A phenylalanine on a β-strand, neighbored by a glycine in the adjoining loop, marked this site on a carboxypeptidase-like regulatory domain-containing protein from Bacteroidota. The binder was a 121-residue nanobody.

Target sequence: MKNCLFLLIFSLINGVSFNSFSQNNFLQFTGKITEGIKGIAGVQIIVKGEKMKRPKKVFSFGDGTFNLQLQLNDDYLISYVKKKYHKKMVEISTKVEGKLQDEDFEPYKFNIALVKISDTLNYNPEKPVAKIRYCTKEEMFDYDKEYKNIIN

Starting nanobody: QVQLQESGGGVVGPGGSLRLACAFSGRTSSIIDMAWFRQTPGEERDFVAAIRWSSGTTSYGDFVEGRFTITRDNAKNTVNLQMNFLKPEDTADYYCAAQVFVRGDMMYAYWGQGTQVTVSS

This is the structural model for those sequences.
Amino acid sequence: MKNCLFLLIFSLINGVSFNSFSQNNFLQFTGKITEGIKGIAGVQIIVKGEKMKRPKKVFSFGDGTFNLQLQLNDDYLISYVKKKYHKKMVEISTKVEGKLQDEDFEPYKFNIALVKISDTLNYNPEKPVAKIRYCTKEEMFDYDKEYKNIIN
Amino acid sequence: QVQLQESGGGVVGPGGSLRLACAFSGRTSSIIDMAWFRQTPGEERDFVAAIRWSSGTTSYGDFVEGRFTITRDNAKNTVNLQMNFLKPEDTADYYCAAQVFVRGDMMYAYWGQGTQVTVSS
Repeated sequence: MKNCLFLLIFSLINGVSFNSFSQNNFLQFTGKITEGIKGIAGVQIIVKGEKMKRPKKVFSFGDGTFNLQLQLNDDYLISYVKKKYHKKMVEISTKVEGKLQDEDFEPYKFNIALVKISDTLNYNPEKPVAKIRYCTKEEMFDYDKEYKNIIN
Repeated sequence: QVQLQESGGGVVGPGGSLRLACAFSGRTSSIIDMAWFRQTPGEERDFVAAIRWSSGTTSYGDFVEGRFTITRDNAKNTVNLQMNFLKPEDTADYYCAAQVFVRGDMMYAYWGQGTQVTVSS
């Protein structure tokens, strides 16, 4: 991506409404949903954010890929649901401080494997399998390495 | 705005075939993929097939097992679903859908009204 000033000028010349002041405020959340190495098409992805008025529902593409834009400064619970598979959930906080609120973050790639209902489950499906947040030490979004979801 | 209109539903016996069509119009340059979903009463929509508009890459739900084929007709702005070897469990309302960006998300934002497929002896 070119620097902000150059892109701003091009956008104005083309008559495009330019929102550089307020609306680069998202994290692109992407990945692939699999069983083993095979992508799973048509997985329903339910996105609940604390600031959202209603949940958003989308579906994975045929190769199992998905692509979501999450607004910054919110807490999300993302559920992956498909018939004959156990549910999985992921918690994502997009809360960041100060000048990071204007940052163009690299897309966060998160691959997730689903488990068929015929197989033994090794996690609690009513809790997230991962919690993702901005890690100030690593200067990036990352999963919480201390969080575990293991059935005893 | 994208408008979708399905056709081709009907009643057939087990082992029969139907060809569904979805004509789309309006501001179609934003379409990322076209898909078919199906729904039986009391159940959630189930993915049937999709075709990526730019590449023509196709994908299918597991239950399809090679029986259905999604194709596109660029000249007519249509997407077709050839359904072969139909089973009673294929009985459902079939919906055409278009995936686009809505406020930065890729989502199936446009849906047709549906066309009924009934497989019975």

All structures and binding outcomes were computed, and none was checked by experiment. Residues are numbered sequentially along each chain, with no antibody numbering scheme.

That phenylalanine, target F61, initially lay against the binder's D33 in CDR1 and R52 in CDR2, while binder S59 hydrogen-bonded to the backbone of target G62. CDR3 reached target K56, V58, F59 and Q69. From the framework, F37 met target F59, F47 covered target A41 and G42, and E43 and D62 formed salt bridges with target K83 and K38, respectively. Every mutation was made in the binder, on the best design so far, called the template.

## Q99L

In CDR3, Q99 only grazed target F59. Its replacement by leucine was predicted to be strongly beneficial, and the mutant became the template. L99 rested against target F61, while framework W111 gained contact with target F59 and D46 formed a salt bridge with target K82. A nonpolar side chain probably suited this aromatic surface better than an amide, which is costly to bury without hydrogen-bond partners.

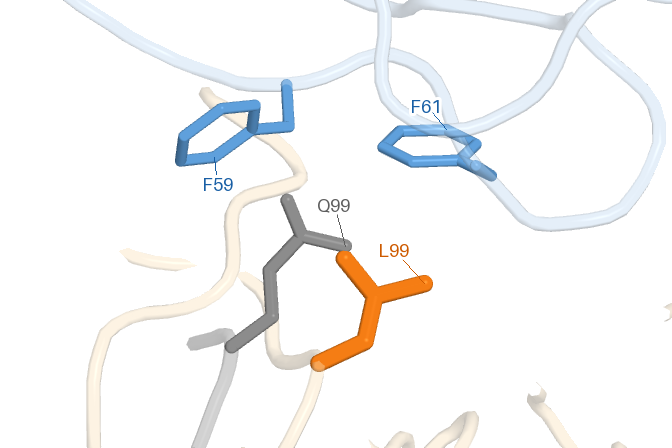
Q99L beside target F59 and F61, with the old side chain in gray, the new one in orange and target residues in blue. The close-ups each come from a single predicted structure, whose polar contacts are dashed; only those that persist from model to model count as bonds in the text.

## M107L

M107 of CDR3 lay against target V58. With leucine there, the nanobody was predicted to bind more weakly, and methionine stayed. L107 still touched V58, so the contacts did not explain the difference. The flexible, unbranched methionine may simply have fitted the valine better.

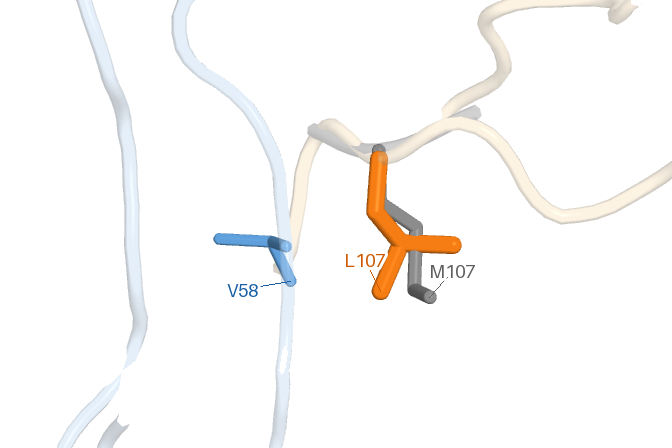
M107L beside target V58.

## R103G + M106L + M107L

Within CDR3, R103 brushed target Q69 and M107 touched target V58, while M106 contacted target F61 and N67 and shared a backbone-to-backbone hydrogen bond with the latter. The combination was predicted to be strongly deleterious and was discarded. G103 had no lasting contact, L107 kept V58, and L106 kept F61 but lost N67. Framework F47 also left target G62. Loss of the backbone bond may have loosened the loop, though no single mutation could be blamed.

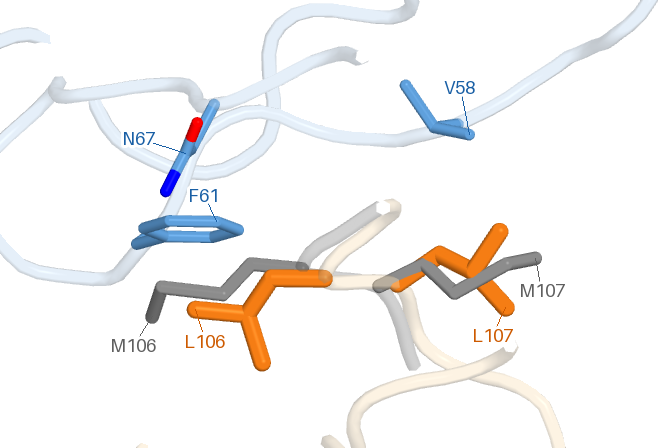
M106L and M107L with target V58, F61 and N67.

## M106L

This mutant changed only M106, the CDR3 residue that touched target F61 and N67. Weaker binding was predicted, and the template was retained. L106 preserved both contacts and the backbone hydrogen bond to N67, leaving the decline unexplained. Leucine alone was therefore not enough to break that bond.

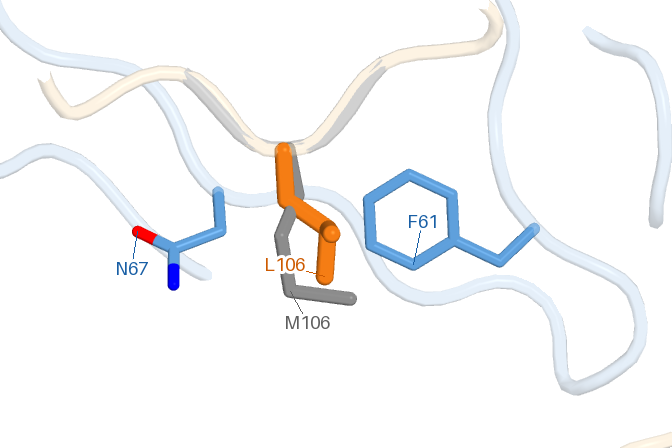
M106L with target F61 and N67.

## M107Y

Tyrosine took the place of M107, the partner of target V58. The mutation was predicted to be deleterious and was dropped. Y107 only skimmed target V58 and F61. Binder R103, G104 and D105 gained contacts with target Q69, but D105 lost its close fit against target K56 and L68, and F47 left target G62. The rigid ring apparently displaced the loop. As with leucine, hydrophobic character did not make up for methionine's shape.

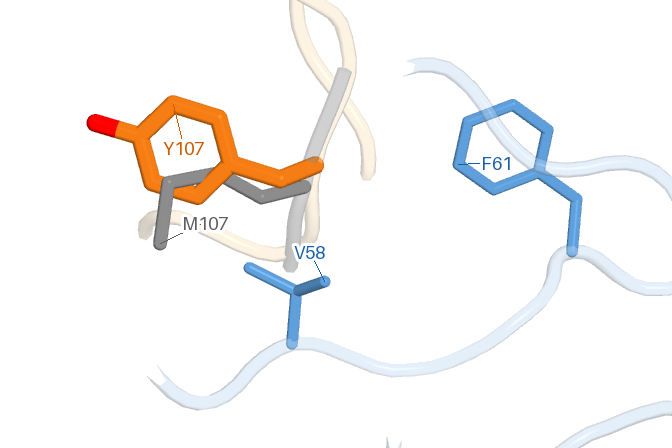
M107Y near target V58 and F61.

## A50L + F101S + G104A

A50 in CDR2 lightly touched target G62. In CDR3, F101 grazed target N67, and G104 made a backbone hydrogen bond with target Q28. This mutant was predicted to bind much more weakly and was set aside.

The nanobody shifted on the target. L50 pressed against G62 and A104 made backbone hydrogen bonds with target Q28 and Q69, but S101 had no steady partner. Binder I32, D33 and D46 found new contacts, while the salt bridge from D46 to target K82 disappeared, as did the contacts of binder F47 and S59 with G62. Added bulk at position 50 or 104 may have forced the move, but the mutations were not separated.

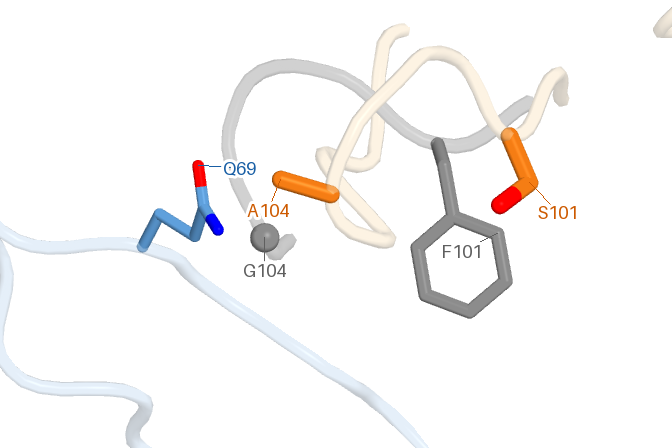
G104A and F101S near target Q69, with the template superimposed on the mutant's pose.

## D33T

In the template, D33 of CDR1 made only glancing contact with target G62. Threonine here was predicted to be strongly deleterious, so aspartate remained. The mutant could not be placed reliably on the target. Losing the carboxylate or branching next to the backbone may have mattered, but so faint an original contact offered little explanation.

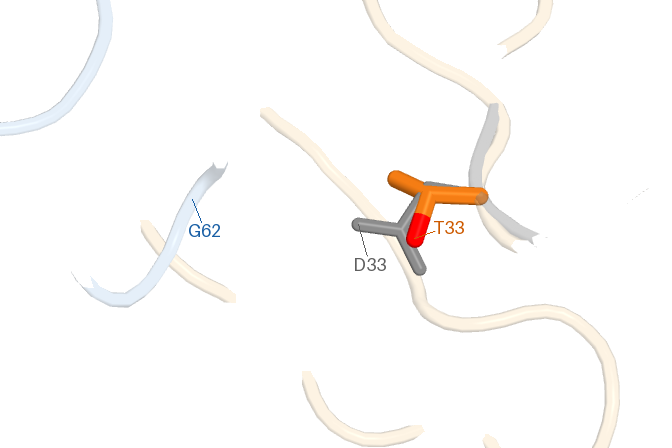
D33T near target G62, overlaid on the template's pose.

## F101W

F101 in CDR3 just reached target N67. With tryptophan in its place, the mutant was predicted to bind more tightly and became the template. W101 lay against N67, while binder M106 gave up its close contact with that residue but kept the backbone hydrogen bond. The broader indole probably covered an asparagine that the phenyl ring had been too small to engage fully.

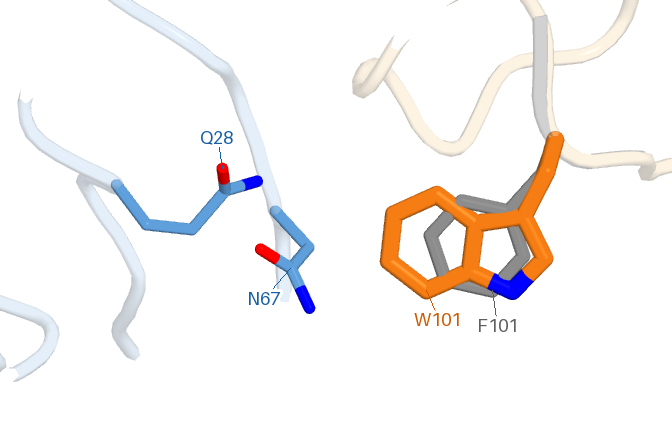
F101W with target Q28 and N67.

## G104R

Arginine replaced G104, whose backbone hydrogen-bonded to target Q28. Far weaker binding was predicted, and glycine was kept. No dependable binding mode emerged. Glycine fits tight spaces and adopts backbone angles that are unfavorable for other residues, and this part of CDR3 may have needed either property.

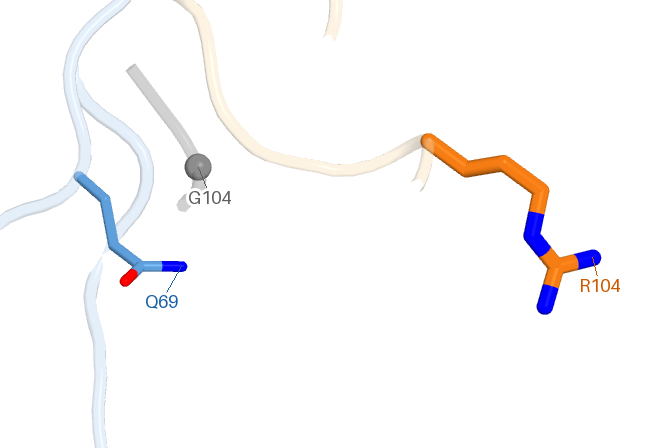
G104R near target Q69, overlaid on the template's pose.

## S59E + R103A + D105E

Binder S59 in CDR2 touched target G62 and hydrogen-bonded to its backbone, and R103 brushed target Q69. D105 in CDR3 lay against target K56 and L68, forming a salt bridge with K56 and a hydrogen bond to the Q69 backbone. Together the mutations were predicted to be highly deleterious, and none was adopted. The mutant's position was uncertain. Glutamate may have been too long for the close polar contacts at either 59 or 105.

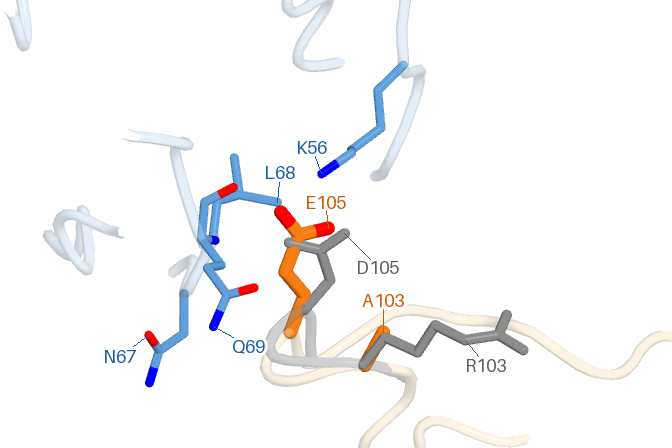
D105E and R103A with target K56, N67, L68 and Q69, overlaid on the template's pose.

## L99I

L99, which rested on target F61, was exchanged for its isomer. The predicted effect was strongly deleterious, and leucine stayed. No convincing complex was obtained. Isoleucine is similarly hydrophobic but branches closer to the backbone than leucine or the original glutamine, so shape was the likely cause.

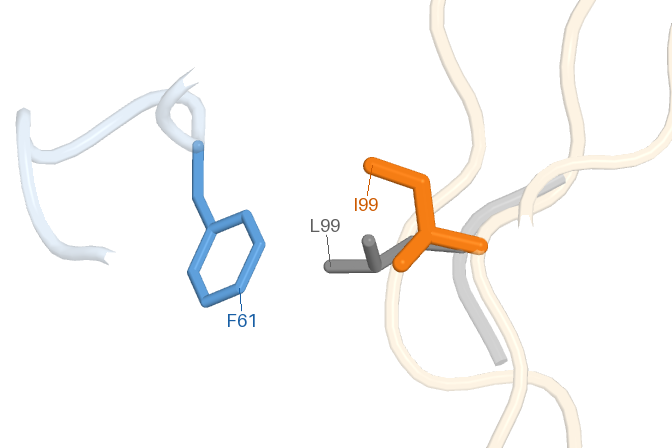
L99I beside target F61, overlaid on the template's pose.

## G104T

Threonine was placed at G104, the backbone partner of target Q28. This mutant was predicted to bind far more weakly and was not retained. Its orientation on the target was unresolved. Threonine is much smaller than arginine and uncharged, which suggested that neither great length nor positive charge was needed to disturb the loop.

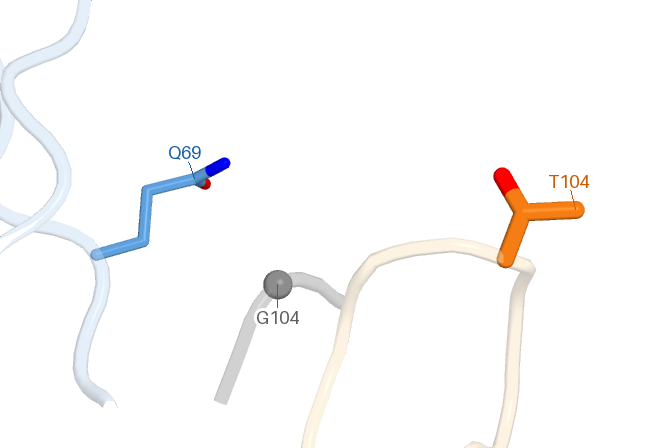
G104T near target Q69, overlaid on the template's pose.

## S29D + L99Q + D105E

S29 in CDR1 had no lasting target contact, L99 touched target F61, and D105 engaged target K56, L68 and Q69. A large loss of affinity was predicted, leaving the template unchanged. The mutant had no well-defined placement. Restoring glutamine at 99 undid an earlier gain and plausibly contributed, although the other mutations could have done harm too.

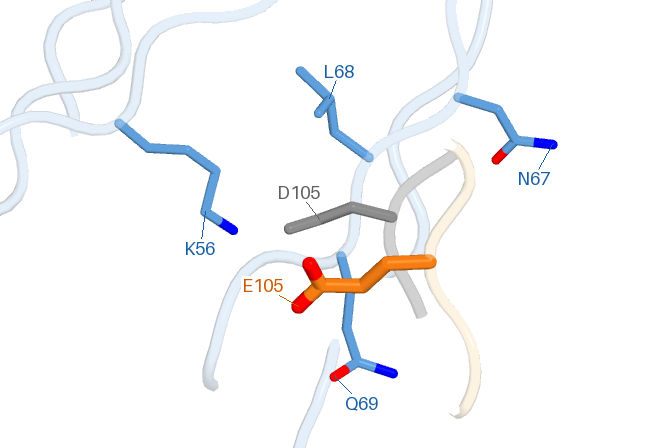
D105E with target K56, N67, L68 and Q69, overlaid on the template's pose.

## S59T + L99E + G104D

Binder S59, L99 and G104 contacted target G62, F61 and Q28, respectively. Changing them together was predicted to be severely deleterious, and the mutant was discarded. It yielded no trustworthy complex. A charge against the F61 ring and the loss of glycine were both plausible causes, so little could be learned about threonine at 59.

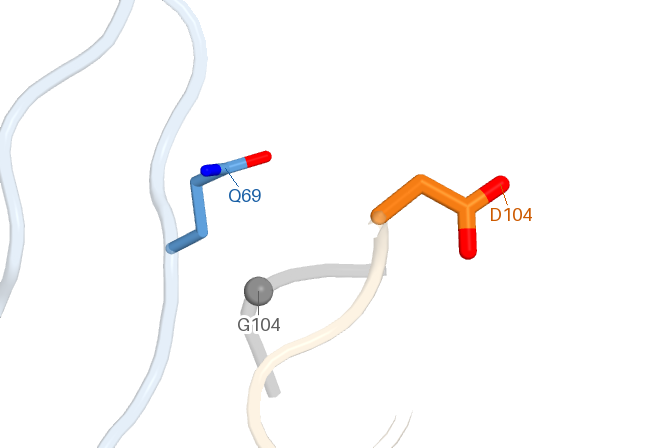
G104D near target Q69, overlaid on the template's pose.

## G104E

Glutamate was substituted for G104, which bonded to target Q28 through its backbone. The nanobody was predicted to bind much more weakly, and the template stood. Again no reliable pose was found. Positive, neutral and negative side chains had now fared alike, pointing to limited space or backbone geometry more than to charge.

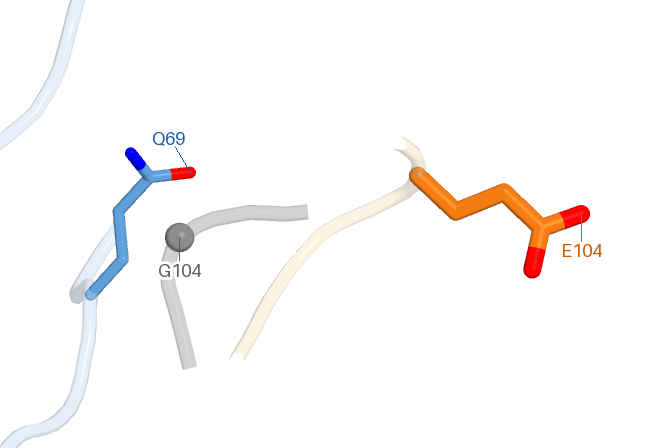
G104E near target Q69, overlaid on the template's pose.

## A50Q + G104L + M107V

A50 grazed target G62, G104 hydrogen-bonded to target Q28, and M107 lay on target V58. The set was predicted to be strongly deleterious and was not carried forward. The interface could not be modelled with confidence. Losing glycine might have sufficed, judging by the single mutants, but position 107 had also been sensitive to replacement.

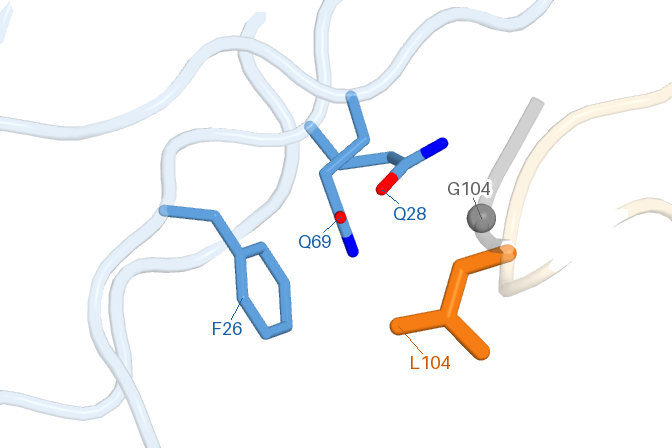
G104L with target F26, Q28 and Q69, overlaid on the template's pose.

## L99N + W101S + G104L

These CDR3 mutations replaced L99 on target F61, W101 on target N67 and G104 at target Q28. Predicted binding was far weaker, and the template was kept. No credible arrangement of the two proteins emerged. Small polar residues probably could not cover the surface that leucine and tryptophan had, but their effects could not be separated from the loss of glycine.

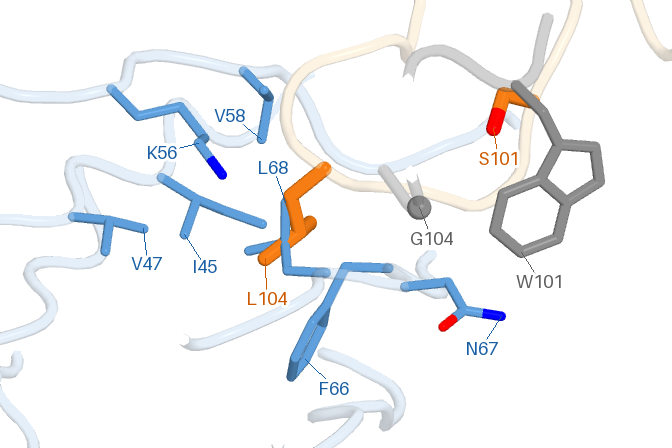
G104L and W101S with target residues including K56, V58, N67 and L68, overlaid on the template's pose.

## D33E + R103G + M106L

D33 and R103 lightly touched target G62 and Q69, respectively, while M106 contacted target F61 and paired with the backbone of target N67. The combination was predicted to be beneficial, and it became the template.

E33 hydrogen-bonded to the G62 backbone, probably helped by its greater reach. G103 made no steady contact, and L106 preserved the methionine's interactions. Binder R52 gained a salt bridge with target D63, and Y108 gained contact with target F61. No mutation could be credited individually. M106L had been predicted to be deleterious alone on an earlier template, so it was either outweighed here or better suited to its new surroundings.

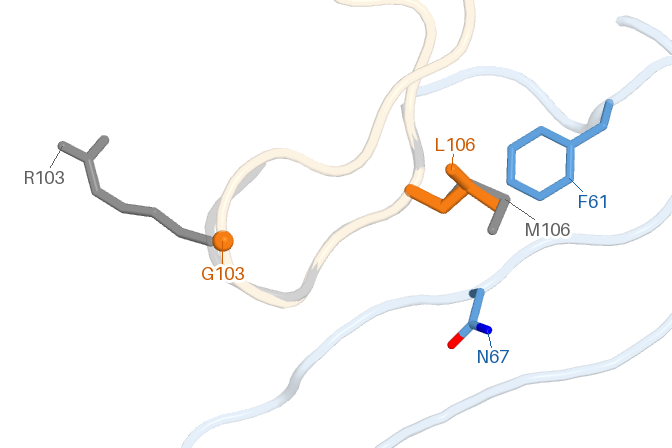
M106L and R103G with target F61 and N67.

## The final design

The best design carried D33E + Q99L + F101W + R103G + M106L. It had a confidently modelled interface and was predicted to bind far more tightly than the starting nanobody.

Final sequence: QVQLQESGGGVVGPGGSLRLACAFSGRTSSIIEMAWFRQTPGEERDFVAAIRWSSGTTSYGDFVEGRFTITRDNAKNTVNLQMNFLKPEDTADYYCAALVWVGGDLMYAYWGQGTQVTVSS

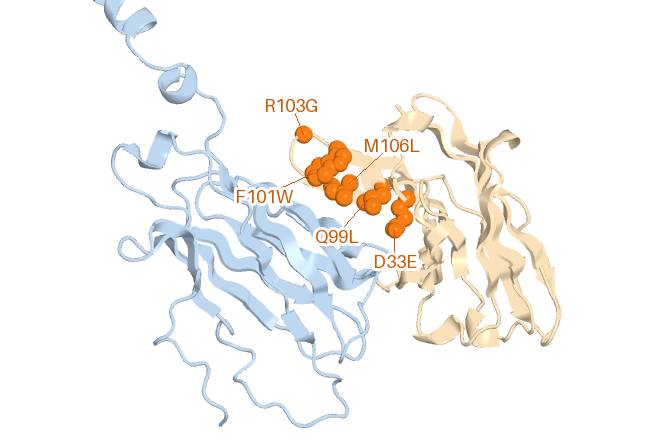
The final complex, with the target in pale blue, the binder in pale orange and side chains that differ from the start as orange spheres.

The predictions favored hydrophobic cover for target F59 and F61, supplied by binder F37, L99, L106, Y108 and W111. Leucine at 99 and a broad tryptophan at 101, against target N67, were the gains established by single mutations. Methionine was preferred at 107, against target V58.

Polar contacts surrounded this core. Binder G104, D105 and L106 hydrogen-bonded with target Q28, Q69 and N67, respectively, while E33 and S59 bonded to the backbone of target G62. Acidic binder residues 43, 46, 62 and 105 paired with the site's lysines, and R52 with target D63, although most of these pairs were never probed by mutation.

The predictions argued against β-branching at 33 or 99, leucine or tyrosine at 107 and, most consistently, replacing glycine at 104. Polar residues at 99, serine at 101, larger residues at 50 and changes to S59 or D105 also looked unfavorable, though that evidence came mostly from combined mutations.